Client: The target is an antibiotic biosynthesis monooxygenase from Hyphomicrobiales, and the binder is a nanobody.

Target: MSEKEHEQTGPIFAAIRRGKVKPGTAEEFAARVKAGALPAMKKMDGFKAYFLVAGAEDTIIAVSLFTNKAVAETSTQTLMPWIKENLGPLLASPTEAIDGEVIVSDTA

Starting nanobody: QVQLVESGGGLVQAGGSLRLSCAASGSGFSIIVMGWYRQAPGKQRELVAVINLGGKTKYADSVEGRSTISSDNAKNTVYLQLSSLKPEDTAVYYCNAEALRLRGPIELLDYWGQGTQVTVSS

Where is the site?

Consultant: It is mostly helical, spanning the target's Arg32 to Lys43 and Thr74 to Asn86, plus loop residues Met44 and Asp45. Numbering is sequential along each chain, with no antibody scheme. All structures and binding outcomes here come from computation, not measurement.

Client: The first round changes lysine 56 to glycine in CDR2. How does it fare?

Consultant: It is computed to be favorable and becomes the baseline. The lysine's packing and salt bridge with the target's Asp45 disappear, while the binder's Asn52 gains contact with the target's Met44. Glycine may let the loop settle differently.

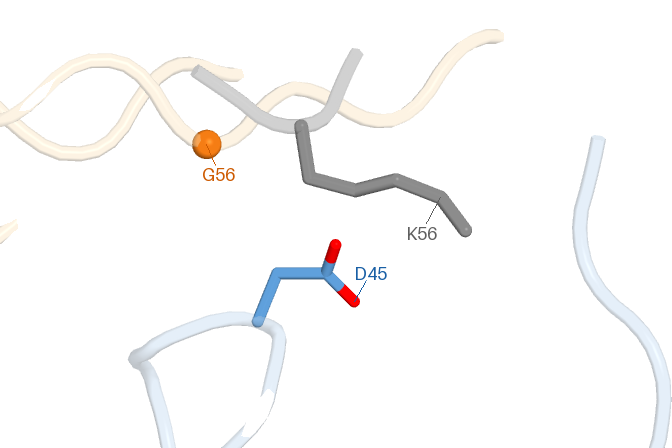
Lysine 56 to glycine near the target's Asp45, with old side chains gray, new ones orange and target residues blue. In every panel, a dashed line is a polar contact in that particular model; the text goes by what most predictions agree on, which may be fewer bonds.

Client: What about leucine 100 to arginine with isoleucine 106 to arginine, in CDR3?

Consultant: That is computed to be strongly unfavorable. Leu100 rests against the target's Gly36, Ala40 and Trp82, and Ile106 against its Arg32, Ala35 and Trp82. The variant has no reliable placement, perhaps because long, charged side chains suit this largely nonpolar patch poorly.

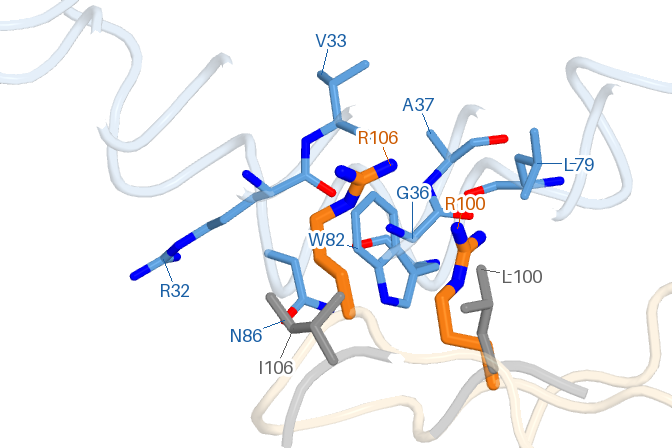
Both arginine substitutions, overlaid on the earlier pose, near the target's Arg32, Gly36 and Trp82.

Client: And leucine 100 to valine alone?

Consultant: This is computed to be very unfavorable, leaving the binding mode uncertain. Valine is hydrophobic but shorter, and may fail to bridge the target's Gly36, Ala40 and Trp82.

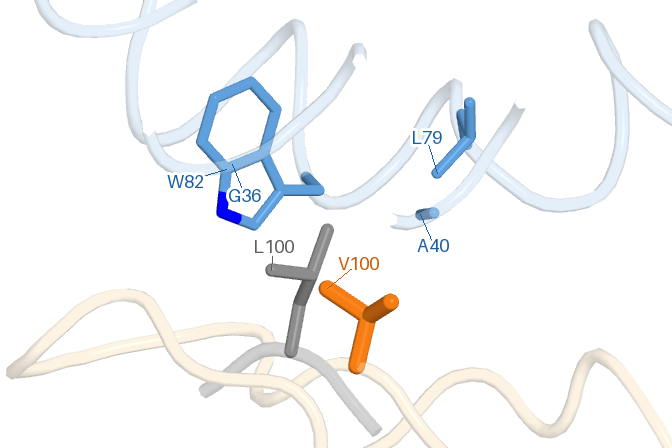
Leucine 100 to valine beside the target's Gly36, Ala40 and Trp82.

Client: Leucine 100 to asparagine?

Consultant: Asparagine is computed to be highly unfavorable, with no dependable pose. It is near leucine's size, so its polar amide is the likely mismatch.

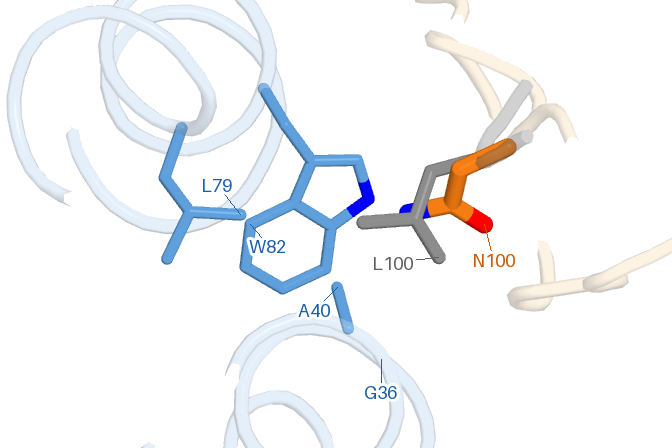
Leucine 100 to asparagine beside the target's Gly36, Ala40 and Trp82.

Client: How about leucine 102 to isoleucine with arginine 103 to lysine, in CDR3?

Consultant: The pair is computed to be about neutral, so the baseline stays. Isoleucine keeps leucine's packing on the target's Pro81 and Trp82 and backbone hydrogen bond to Asn86, and adds Glu85. Lysine touches that glutamate but loses arginine's salt bridge. Gains and losses here and elsewhere may cancel.

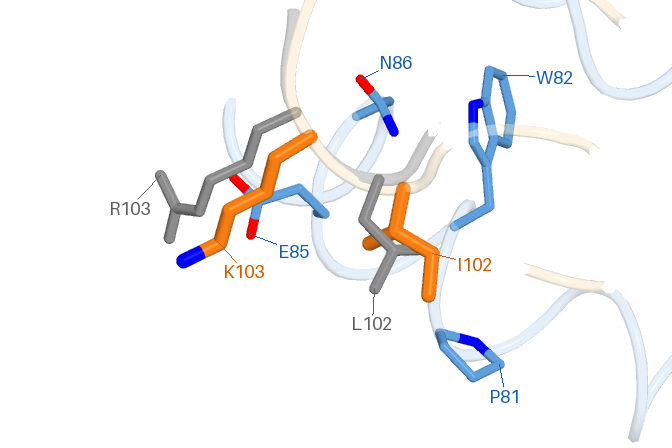
Leucine 102 to isoleucine and arginine 103 to lysine, with the target's Pro81, Trp82, Glu85 and Asn86.

Client: Isoleucine 32 to methionine in CDR1, with lysine 58 to leucine in CDR2?

Consultant: Together they are computed to be strongly unfavorable, and the pose becomes uncertain. The binder's Ile32 sits against the target's Ala40 and Met44, while its Lys58 has no lasting contact. Flexible methionine may fit less snugly, though either substitution could be responsible.

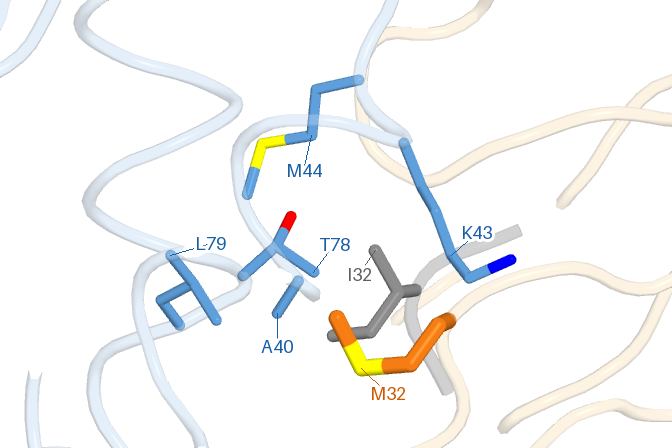
Isoleucine 32 to methionine near the target's Ala40, Lys43 and Met44.

Client: Asparagine 52 to aspartate in CDR2, with glutamate 107 to glycine in CDR3?

Consultant: This round is computed to be favorable, and both substitutions join the baseline. Aspartate retains asparagine's contact with the target's Met44 and adds a hydrogen bond to the Asp45 backbone. Position 107 only grazes the target's Ala35, before and after. The new bond may help, but the two effects are not separated.

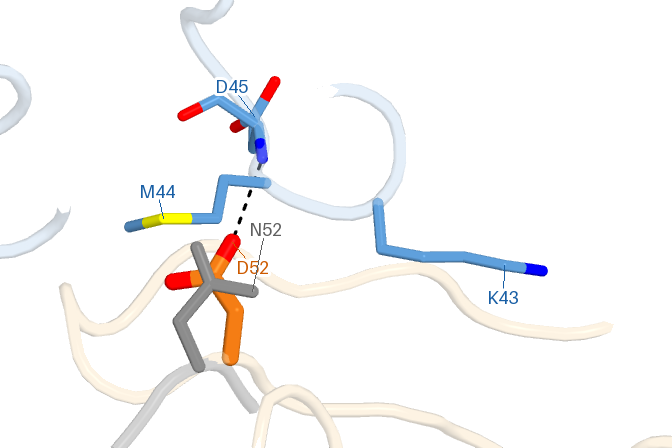
Asparagine 52 to aspartate beside the target's Lys43, Met44 and Asp45.

Client: Glycine 54 to threonine with glycine 56 to leucine, in CDR2?

Consultant: They are computed to be very unfavorable. Where the glycines hardly touch the target, threonine meets its Thr74 and leucine its Asp45, but the binder's Asp52 loses contact with Met44. Added bulk may displace the loop.

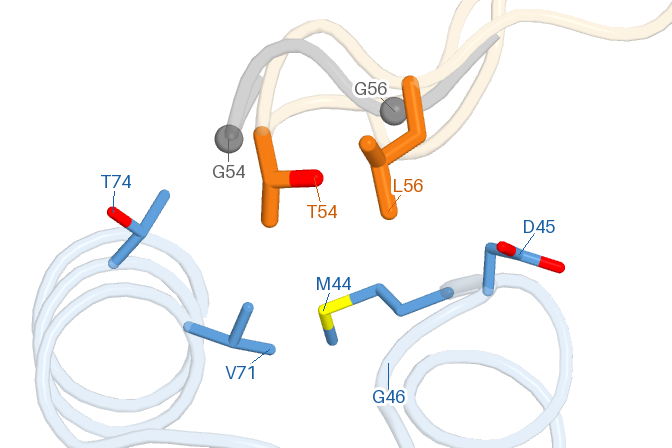
Glycine 54 to threonine and glycine 56 to leucine, near the target's Met44, Asp45 and Thr74.

Client: Leucine 100 to phenylalanine with isoleucine 106 to valine?

Consultant: The combination is computed to be highly unfavorable, without a trustworthy pose. Both original residues lean on the target's Trp82. The ring may crowd that patch, or valine may underfill it, so hydrophobicity alone seems insufficient.

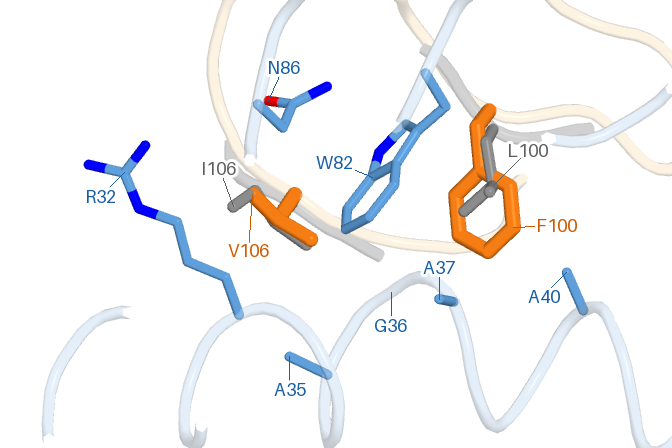
Leucine 100 to phenylalanine and isoleucine 106 to valine, near the target's Ala35, Gly36 and Trp82.

Client: Isoleucine 31 to tyrosine in CDR1, with arginine 103 to asparagine?

Consultant: By a wide margin, this is computed to be unfavorable. Either residue at 31 just brushes the target's Thr78. Short, neutral asparagine gives up arginine's packing and salt bridge with the target's Glu85, a plausible cost, though tyrosine may contribute.

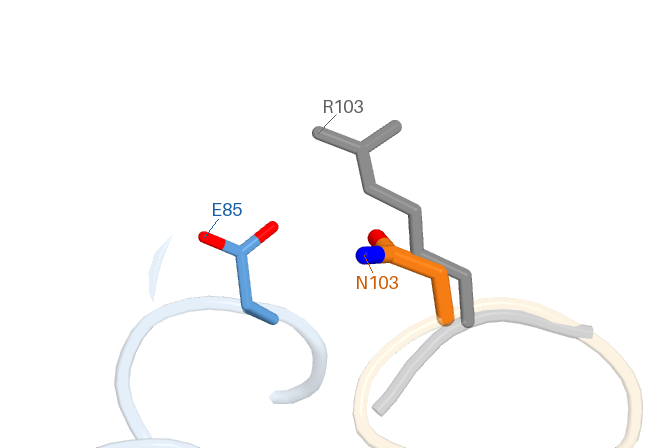
Arginine 103 to asparagine opposite the target's Glu85.

Client: Serine 30 to isoleucine in CDR1, with leucine 53 to phenylalanine in CDR2?

Consultant: These are computed to be favorable, and the baseline takes both. Isoleucine trades serine's hydrogen bond to the target's Thr78 backbone for packing against Thr78 and Trp82. Phenylalanine extends leucine's contact with Thr78 to Met44, Thr74 and Ser75. The binder's Arg101 also gains a backbone hydrogen bond to the target's Trp82. Broader nonpolar coverage probably helps, though neither substitution can be credited alone.

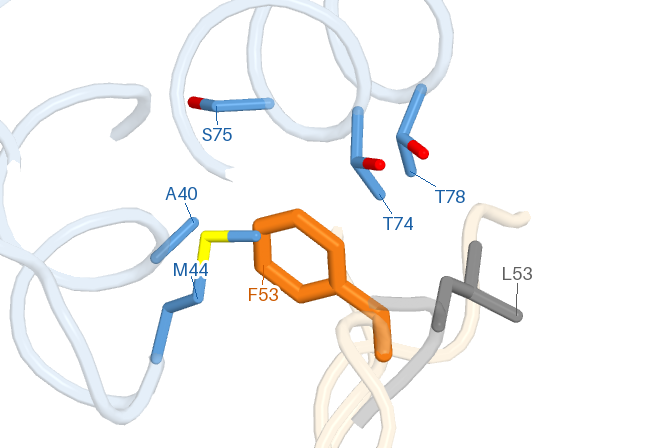
Leucine 53 to phenylalanine among the target's Met44, Thr74, Ser75 and Thr78.

Client: Phenylalanine 53 to leucine with isoleucine 106 to glycine?

Consultant: That round is computed to be strongly unfavorable. Leucine keeps only the target's Thr78. Glycine loses isoleucine's packing on the target's Arg32, Ala35, Trp82 and Asn86, merely skimming Ala35 and Gly36. The binder's Ile30 also shifts from Thr78 to Pro81. Both sites seem underfilled.

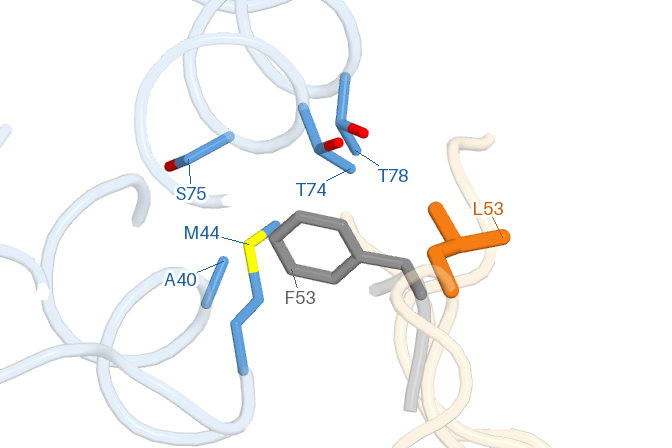
Phenylalanine 53 to leucine among the target's Met44, Thr74, Ser75 and Thr78.

Client: Arginine 103 to lysine by itself?

Consultant: Here it is computed to be very unfavorable, with no reliable pose. Arginine's broad guanidinium may pair better with the target's Glu85. Yet lysine was tolerated alongside Ile102 on an earlier baseline, so context appears to matter, and the contacts don't explain the difference.

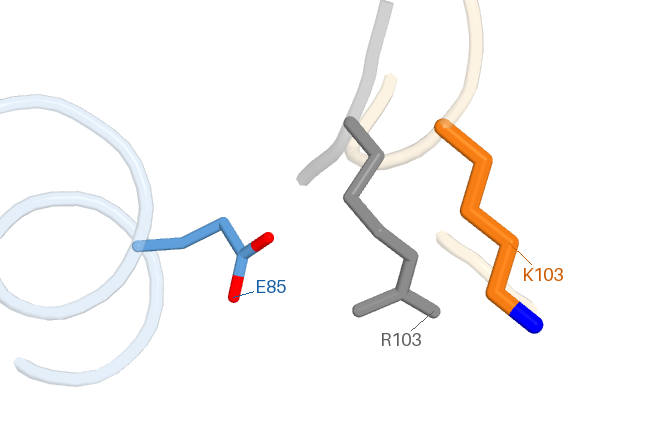
Arginine 103 to lysine, overlaid on the earlier pose, opposite the target's Glu85.

Client: Isoleucine 32 to asparagine?

Consultant: The substitution is computed to be highly unfavorable, and the binder's placement becomes doubtful. Isoleucine lies against the target's Ala40 and Lys43. Considering the methionine variant too, its branched shape may matter along with its hydrophobicity.

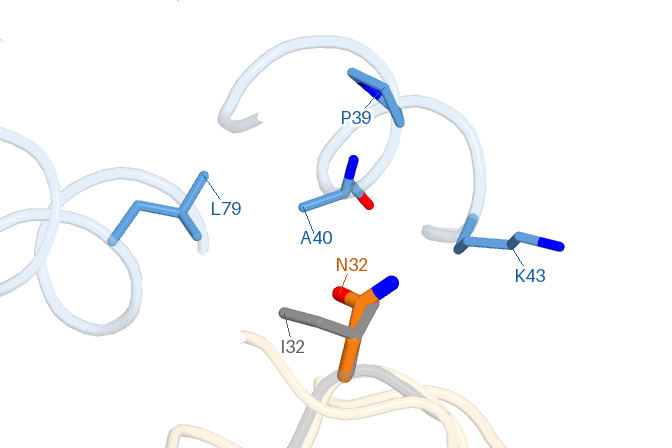
Isoleucine 32 to asparagine, overlaid on the earlier pose, near the target's Pro39, Ala40 and Lys43.

Client: Glycine 54 to glutamine with isoleucine 106 to glutamate?

Consultant: This pairing is computed to be strongly unfavorable. Glutamine gains a hydrogen bond to the target's Asp45 backbone and touches Thr74, but glutamate keeps none of isoleucine's packing. The binder's Ile32 and Asp52 lose the target's Lys43 and Met44, respectively. The new bond apparently cannot offset those losses.

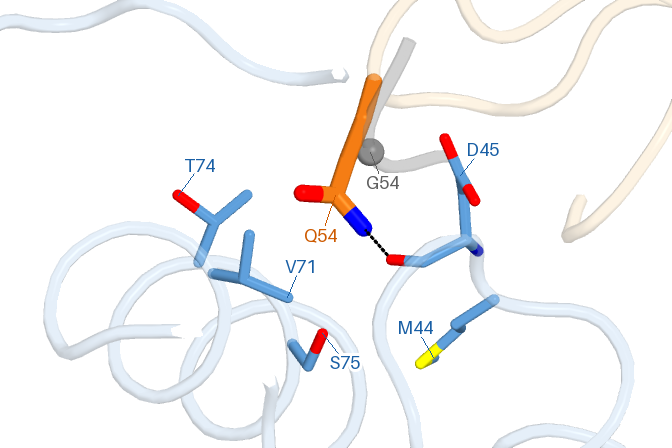
Glycine 54 to glutamine near the target's Met44, Asp45 and Thr74.

Client: Glycine 54 to leucine with isoleucine 106 to threonine?

Consultant: These are computed to be very unfavorable. Leucine presses against the target's Met44 and Thr74, while threonine keeps only its Ala35 and Trp82. The binder's Asp52 loses Met44, as with every side chain tried at 54. That suggests crowding, although position 54 never changes alone.

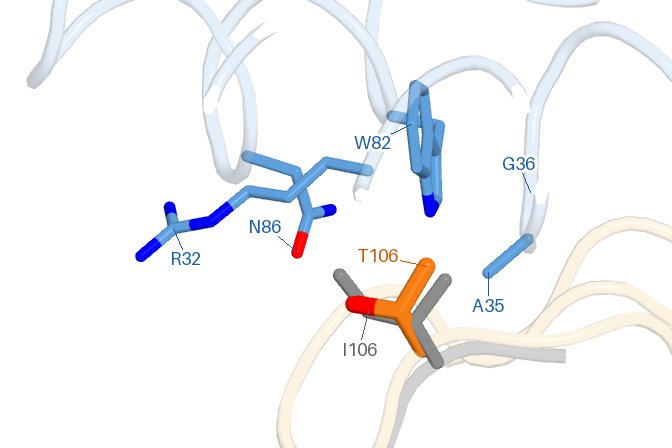
Isoleucine 106 to threonine near the target's Arg32, Ala35, Trp82 and Asn86.

Client: Which design is best overall?

Consultant: The one carrying serine 30 to isoleucine, asparagine 52 to aspartate, leucine 53 to phenylalanine, lysine 56 to glycine and glutamate 107 to glycine. It is computed to be far more favorable than the start, with a confidently modelled interface.

Final nanobody: QVQLVESGGGLVQAGGSLRLSCAASGSGFIIIVMGWYRQAPGKQRELVAVIDFGGGTKYADSVEGRSTISSDNAKNTVYLQLSSLKPEDTAVYYCNAEALRLRGPIGLLDYWGQGTQVTVSS

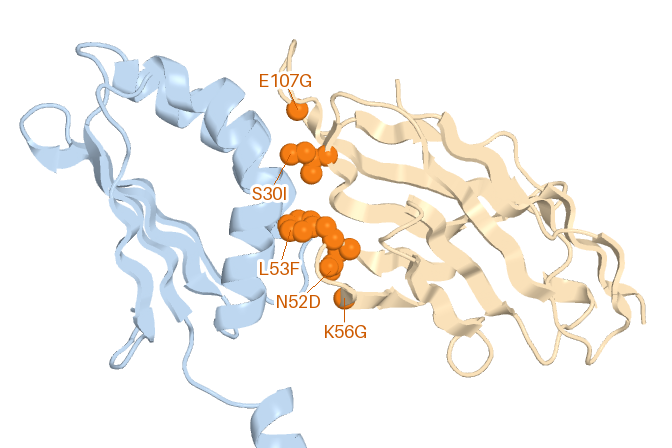
The final complex, with the target pale blue, the binder pale orange and side chains differing from the start as orange spheres.

Client: What does this target want from a binder?

Consultant: The predictions favor well-fitted hydrophobic side chains: the binder's Ile30, Leu100, Leu102 and Ile106 around the target's Trp82, Ile32 against its Ala40, and Phe53 between its Met44 and Thr78. Polar support comes from the binder's Glu98 and Arg103 pairing with the target's Lys43 and Glu85, and Asp52 bonding to its Asp45 backbone.

They disfavor replacing the binder's Leu100 or making its Ile32 polar. On evidence from paired substitutions, they also disfavor smaller or charged residues at 106 and added bulk at 54 and 56. Arginine is the safer choice at 103, and a new contact seems a poor bargain when it disturbs existing packing.